# A nanobody against a putative quinol monooxygenase

The target was a putative quinol monooxygenase from Acidocella sp.

Target sequence: MAQSEQIHVFAILIAQPGKEQILRDALLAMIEPTKKEPGCISYMIHQDQKNPAAFYFFEIYKDQAATDFHMGSPYLAALVDEVGPILTAPPVIAQTKLIGGS

Starting nanobody, numbered sequentially rather than by an antibody scheme: QVQLQESGGGLVQPGGSLRLSCAASGSLSGINLVGWYRQVPGKERELVATITSSGNTYFADSARGRFTISRGNAKNTVYLQMNNLKPEDTAVYYCWSFDVRPFGGTTWGQGTQVTVSS

Predicted starting complex, target first:
């Protein structure tokens, strides 16, 4: 029941050349405020092994309200404002429901 | 979700100027990023300029020093001022926006043609 309400969020941010470390540090700083959210179950940030400028998020929120809380947070808005100028494209964000797995 | 419509494209001689406009169907207040891409047929889109909600800007190396990006007073328009235009600037220019809030996401305009030719 609780897992069927969960929202799994995937995101992709890609840094401009030479901005990889700046982006990495800014993204890692999101962990502290996000883990304090009562509805955030998991918040994981990954760096692509072949393209170090590419960063992938896998996030789990307990329900849509928790997801909306995170997406509307002032610290997420501030992150996008800070890193937007150093990205190669707009962030990709997908809110998904789990439909299968082991 | 806002809808975006570009205007201001056209034919211009090298060294000339054009001002592109991006009109939104609603307010761009609170929209995190607004910007311009350009595309030459058969090539990938090139990010030209970005402006954040706080007014921070980015320009591609090919545009830096020649282009400026600004928000209009009505808060539903973004402008790309292009000066000292070169034949290499010939492309379809697309306005885009990104809103991280729920049900936001990325929105693209229809594009406006800029042609720099003698």
């Amino acid at each position: 029941m609780a897992q069927s309400e969960q929202i799994h969020v995937f995101a992709i941010l890609i840094a401009q050349p030479g901005k990889e470390q700046i982006l990495r540090d800014a993204l890692l700083a999101m962990i502290e405020p996000t883990k304090k959210e009562p509805g955030c179950i998991s918040y994981m940030i990954h760096q692509d092994q072949k393209n170090p400028a590419a960063f992938y998020f896998f996030e789990i929120y307990k329900d849509q309200a928790a997801t909306d809380f995170h997406m509307g947070s002032p610290y997420l808005a501030a992150l996008v404002d800070e890193v937007g100028p150093i990205l190669t494209a707009p962030p990709v964000i997908a809110q998904t429901k789990l439909i299968g797995g082991s | 979700q806002v809808q975006l419509q570009e205007s201001g494209g056209g034919l211009v001689q090298p060294g000339g100027s054009l001002r592109l406009s991006c009109a939104a169907s609603g307010s761009l207040s609170g929209i995190n990023l607004v910007g311009w891409y350009r595309q030459v047929p058969g090539k990938e889109r090139e990010l030209v300029a970005t402006i954040t909600s706080s007014g921070n800007t980015y320009f591609a190396d090919s545009a830096r020093g020649r282009f400026t990006i600004s928000r209009g007073n009505a808060k539903n328009t973004v402008y790309l001022q292009m000066n000292n235009l070169k034949p290499e600037d010939t492309a379809v220019y697309y306005c885009w926006s990104f809103d991280v809030r729920p049900f936001g996401g990325t929105t693209w305009g229809q594009g406006t043609q800029v042609t720099v030719s003698s």

All structures and binding outcomes here were computed, and none was checked by experiment.

## CDR1 and CDR3

Ser29Asp left predicted affinity essentially unchanged. Neither serine nor aspartate at this CDR1 position kept steady contact with the target, so the new charge had no evident partner. The starting design remained the reference, the best design so far and the parent of the next mutant.

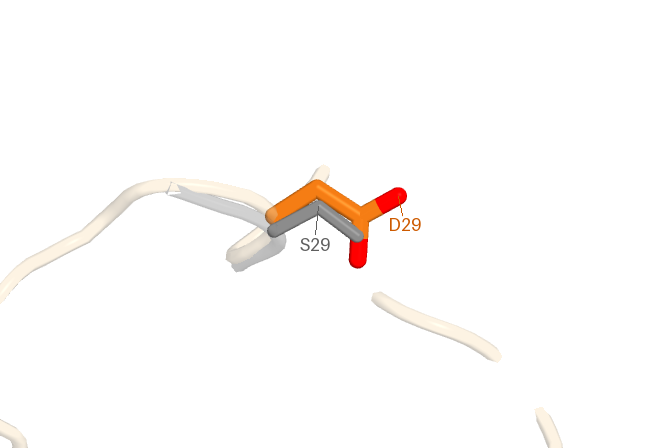
Ser29Asp, with the old side chain in gray and the new in orange; target residues, blue in these close-ups, are too distant to appear. In every panel, a dashed line is a polar contact in that particular model; only those that persist from model to model count as bonds in the text.

Leu33Phe/Phe98Ser/Arg101Tyr was predicted to bind far more weakly, and no reliable complex emerged. In the reference, Leu33 lay against target Val80 and Gly84, while Phe98 in CDR3 covered a hydrophobic patch of target Val80, Pro90, Pro91 and Ile93. Arg101 only grazed target Met71. A small, polar serine could plausibly leave that patch uncovered, but the effects could not be separated.

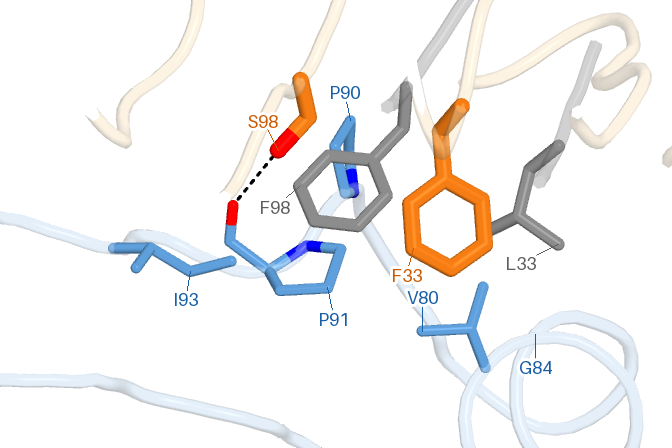
Leu33Phe and Phe98Ser with target Val80, Gly84, Pro90, Pro91 and Ile93.

Ser29Asp/Phe103Pro increased predicted affinity and became the reference. Neither position held a steady target contact before or after, and the binder's Val100 lost its packing against target Val80, so contacts did not explain the gain. Since Ser29Asp alone had been harmless in silico, the proline was the likelier cause, perhaps by stiffening CDR3.

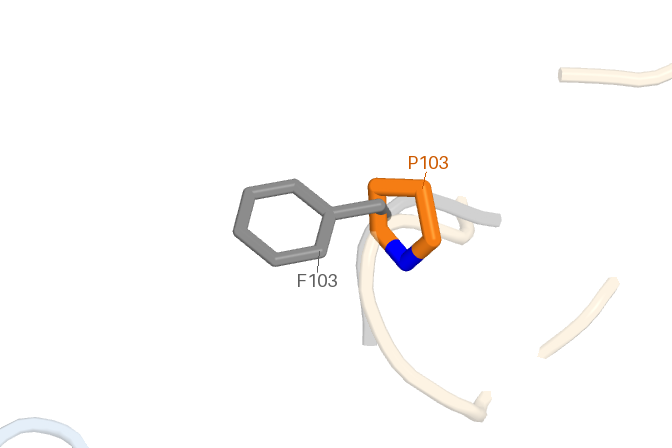
Phe103Pro, with no target residue near enough to draw.

Leu33Asn sharply decreased predicted affinity, leaving the binding mode uncertain. Asparagine is close to leucine in size but polar, which suggested that the surface at target Val80 and Gly84 needed a hydrophobic partner.

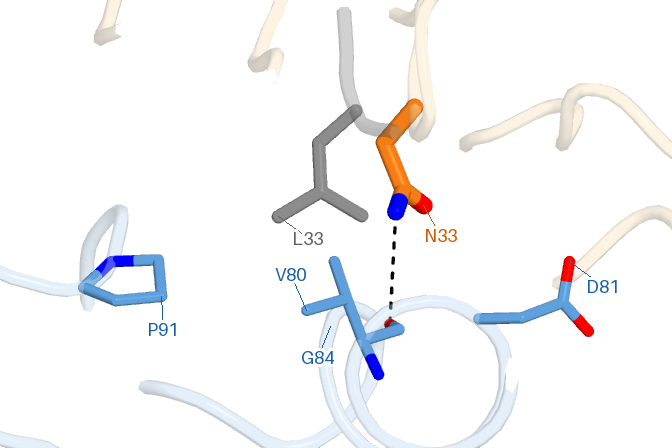
Leu33Asn beside target Val80, Asp81, Gly84 and Pro91.

## CDR2 and the hydrophobic patch

With Ser54Ala, the modelled interaction got much weaker. Ser54 in CDR2 had hydrogen-bonded to target Asp81 through both its backbone and its hydroxyl. Alanine made only glancing contact, and the binder's Thr52 also lost its hydrogen bond to Asp81. The hydroxyl thus appeared to support a wider network around the carboxylate.

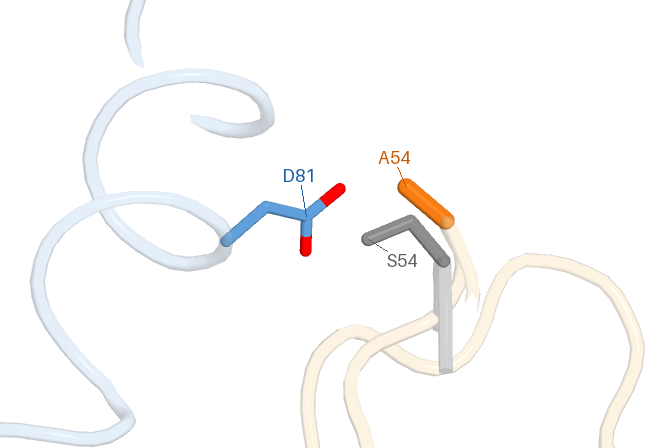
Ser54Ala next to target Asp81.

Thr52Val/Phe98Met greatly underperformed the reference in silico and could not be placed on the target with confidence. Thr52 had hydrogen-bonded to target Asp81 and packed against it and Pro85. Valine has a similar shape but no hydroxyl, while methionine put a flexible chain where a flat ring had covered the hydrophobic patch. Either loss could have been responsible.

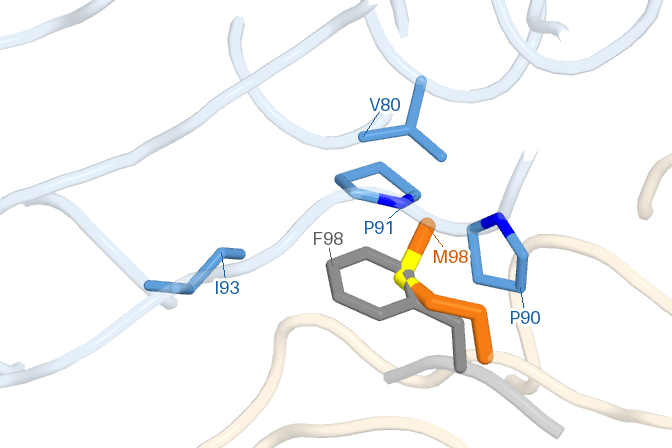
Phe98Met with target Val80, Pro90, Pro91 and Ile93.

Phe98Ile was predicted to be very harmful on its own, with no dependable binding geometry. Hydrophobicity alone was apparently insufficient: the shorter, branched isoleucine probably could not span the target surface from Val80 to Ile93.

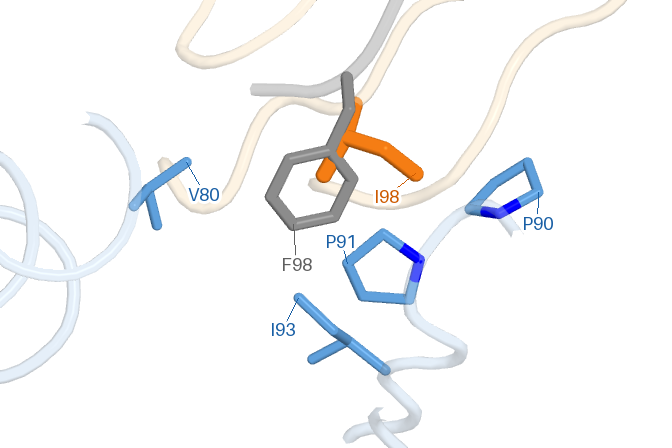
Phe98Ile beside target Val80, Pro90, Pro91 and Ile93.

Predicted affinity decreased with Ser54Arg, though less severely than with alanine. Arginine formed a salt bridge with target Asp81 in place of serine's backbone and side-chain hydrogen bonds. Charge pairing seemed only a partial substitute for a short donor holding the loop close to the carboxylate.

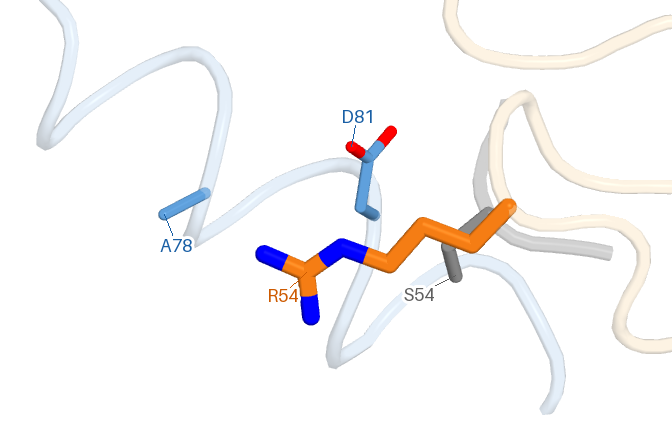
Ser54Arg near target Ala78 and Asp81.

The Phe98Tyr mutant was predicted to bind much more weakly, and its position on the target was unresolved. Tyrosine kept the ring that had met the hydrophobic patch and added only a hydroxyl. That group may have lacked room, or been buried without a hydrogen-bonding partner.

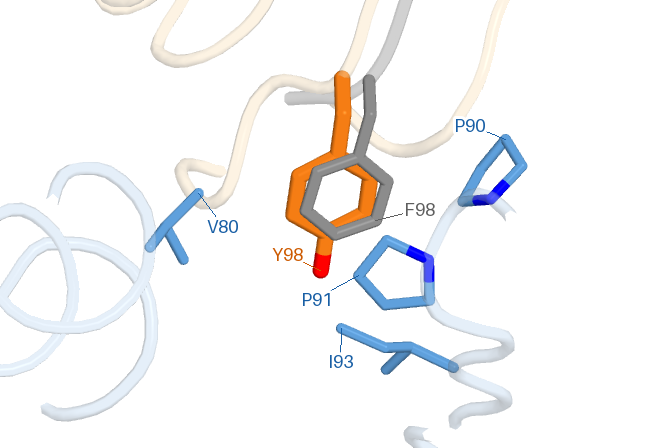
Phe98Tyr with target Val80, Pro90, Pro91 and Ile93.

## Around target Val80 and Asp81

Leu33Phe/Asn56Ser made the modelled interaction far weaker and gave no trustworthy complex. Asn56 in CDR2 had only brushed target Asp81 and Pro85, whereas Leu33 packed against target Val80 and Gly84. Crowding by the larger phenylalanine was the more plausible explanation, although that substitution was never tested alone.

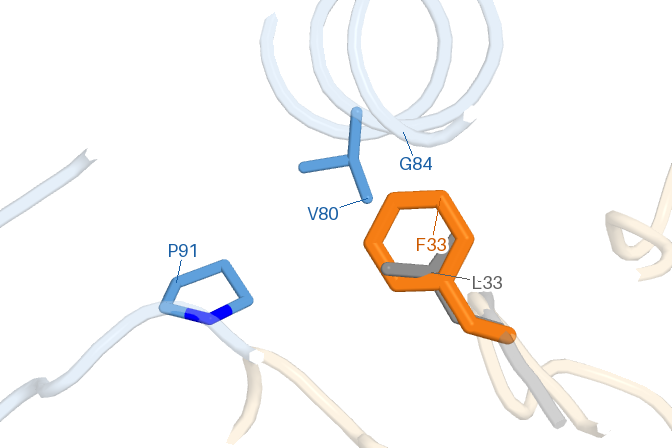
Leu33Phe beside target Val80, Gly84 and Pro91.

Leu33Phe/Thr52Arg also underperformed by a wide margin in silico, again without a credible binding mode. Besides enlarging residue 33, it replaced the compact threonine at target Asp81 and Pro85 with a long, charged side chain. Arginine can pair with aspartate, but any such benefit failed to rescue this combination.

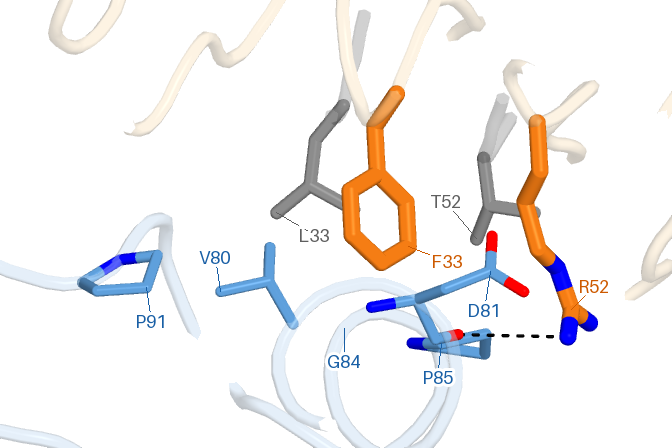
Leu33Phe and Thr52Arg with target Val80, Asp81, Gly84, Pro85 and Pro91.

For Asn32Phe/Trp96His, predicted affinity fell steeply and the docking became unreliable. Asn32 in CDR1 had rested against target Val80, and Trp96 in CDR3 against target Pro90. Phenylalanine may have crowded the target helix, while the smaller, more polar histidine offered proline less surface to pack against. Their contributions remained unseparated.

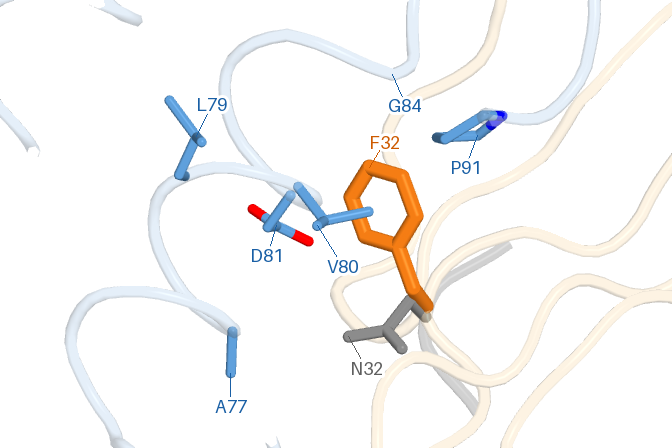
Asn32Phe, overlaid on the reference pose, with nearby target residues including Ala77, Val80, Asp81 and Gly84.

Ser53Tyr/Asn56Gly/Gly104Thr was predicted to bind much more tightly and became the reference. Ser53 in CDR2 had hydrogen-bonded to target Asp81 through its side chain, whereas Tyr53 did so through its backbone. Gly56 kept only a light touch on target Pro85. In CDR3, Thr104 packed against target Ile93, where glycine had made no steady contact. Added packing or a better-seated CDR2 could have helped, but no substitution was isolated.

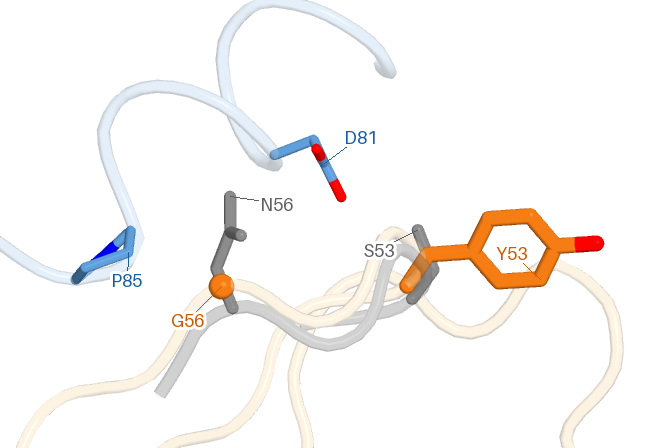
Ser53Tyr and Asn56Gly with target Asp81 and Pro85.

## CDR3 and the flanks of the site

Phe98Trp greatly decreased predicted affinity, and no convincing complex formed in the model. The larger indole probably did not fit where phenylalanine had met target Val80, Pro90, Pro91 and Ile93. Together with isoleucine and tyrosine, it pointed to a strict shape requirement.

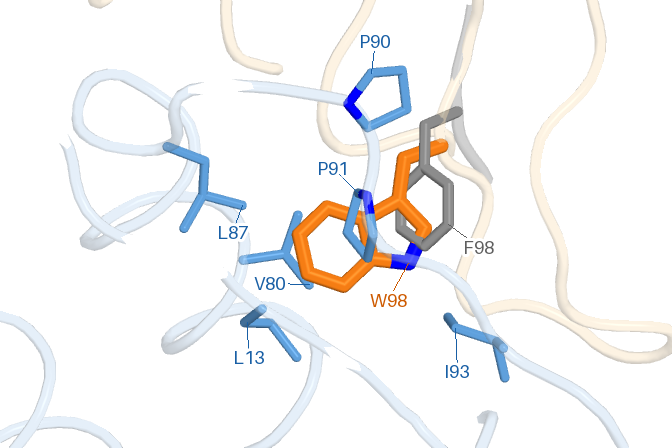
Phe98Trp among target Leu13, Val80, Leu87, Pro90, Pro91 and Ile93.

Leu33Arg/Phe98Leu/Val100Phe was predicted to be severely harmful, leaving the binder's orientation in doubt. In the current reference, all three original side chains touched target Val80, with Val100 also reaching target Leu76. The mutant brought a charge to this nonpolar surface, removed the ring at 98 and added bulk at 100. Any of these could have disrupted the packing.

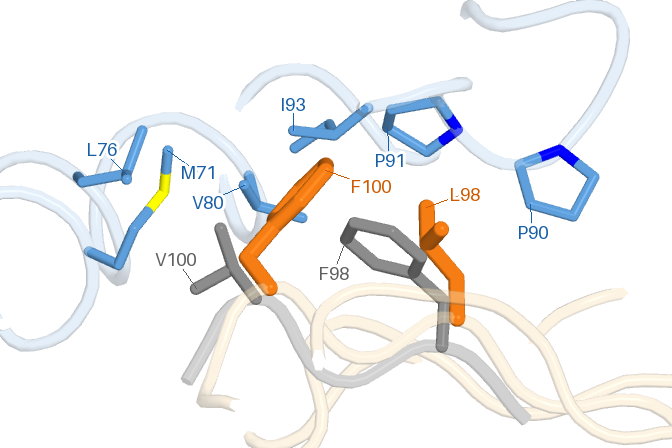
Val100Phe and Phe98Leu, overlaid on the reference pose, with target Met71, Leu76, Val80, Pro90, Pro91 and Ile93.

The modelled interaction got much weaker with Tyr58Thr/Val100Ile/Thr104Tyr. In CDR2, Thr58 kept tyrosine's hydrogen bond to target Gln16 and its packing on target Pro85, and added a bond to the Pro85 backbone, but no longer packed against Gln16. Ile100 retained target Leu76 while trading Val80 for Met71. Tyr104 retained target Ile93, packed against target Gln95, and hydrogen-bonded to its backbone and side chain. The lost packing may have outweighed these gains, but the contacts did not clearly account for so large a drop.

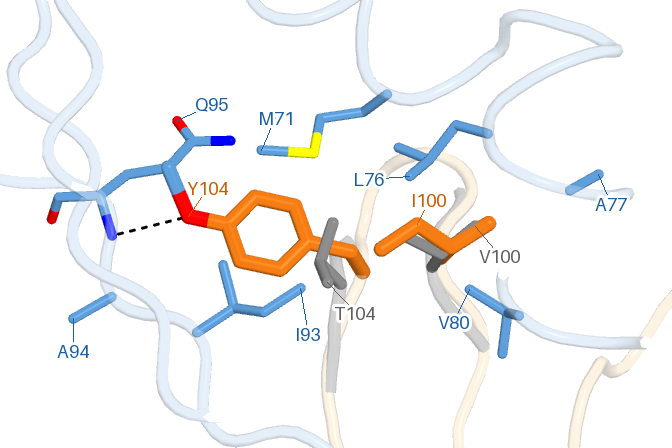
Val100Ile and Thr104Tyr with target residues including Met71, Leu76, Val80, Ile93 and Gln95.

Thr52Tyr/Tyr58Gln/Trp96Ala was predicted to bind far more weakly, with no well-defined complex. It put a bulky ring in place of the small donor to target Asp81. It also removed the aromatic side chains that had packed against target Gln16 and Pro85 (Tyr58) and target Pro90 (Trp96). With so much altered, no single cause could be assigned.

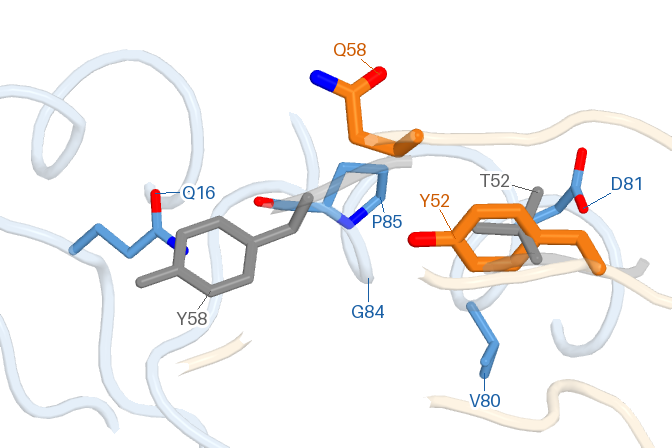
Thr52Tyr and Tyr58Gln near target Gln16, Val80, Asp81, Gly84 and Pro85.

Pro102Arg outperformed the reference in silico and was kept. Pro102 in CDR3 had packed against target Asp68 and Met71, whereas arginine only skimmed target Gln95 and formed no salt bridge. The binder's Pro103 gained packing against Gln95, while Thr104 lost its contact with target Ile93. The loop appeared to have shifted, though the contacts left the reason for the gain unclear.

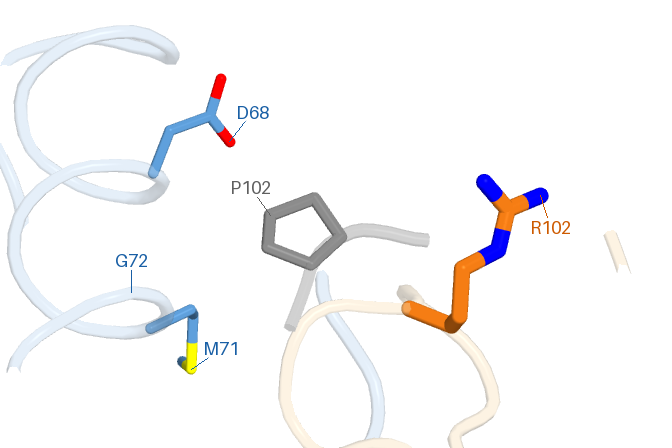
Pro102Arg with target Asp68, Met71 and Gly72.

## What the predictions favor

The best design carried Ser29Asp/Ser53Tyr/Asn56Gly/Pro102Arg/Phe103Pro/Gly104Thr. It was predicted to bind far more tightly than the starting nanobody, with a confidently modelled interface.

Its sequence: QVQLQESGGGLVQPGGSLRLSCAASGSLDGINLVGWYRQVPGKERELVATITYSGGTYFADSARGRFTISRGNAKNTVYLQMNNLKPEDTAVYYCWSFDVRRPTGTTWGQGTQVTVSS

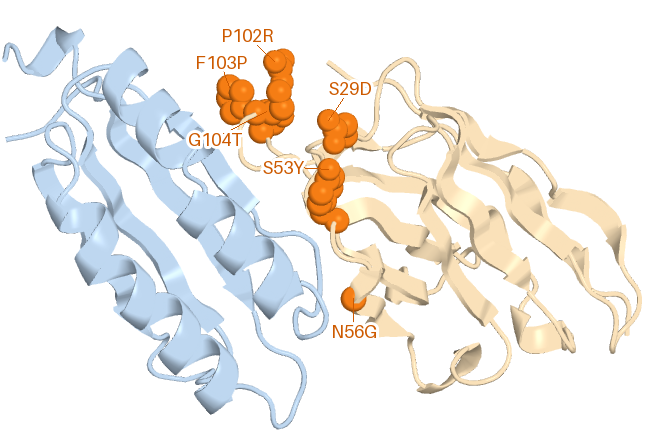
The whole final complex, with the target in pale blue, the binder in pale orange and side chains that differ from the start as orange spheres.

The predictions favor a closely fitted hydrophobic center. Binder position 98 needs phenylalanine against target Val80, Pro90, Pro91 and Ile93, since even tyrosine, tryptophan and isoleucine greatly lowered predicted affinity. Leucine is favored at 33, against target Val80 and Gly84. Asparagine there was very harmful in silico, as was every combination containing phenylalanine or arginine.

At target Asp81, the models favor small hydroxyl-bearing side chains: serine at binder position 54 and, on less direct evidence, threonine at 52. Position 53 can carry tyrosine while bonding through its backbone.

Around this center, the best design retained Tyr58 against target Gln16 and Pro85, Trp96 against Pro90, Asn32 against Val80 and Val100 against Leu76. These positions were changed only in combinations, so their individual requirements are less certain. Framework Tyr37 and Leu47, against target Pro90 and Thr88, and CDR3 Thr106, against Pro90, were never varied.

The gains in predicted affinity came from mutants altering the periphery, at binder positions 53, 56 and 102 to 104. The predictions favor exploring there, while avoiding changes of size or polarity in the hydrophobic center and the loss of short hydrogen-bond donors to target Asp81.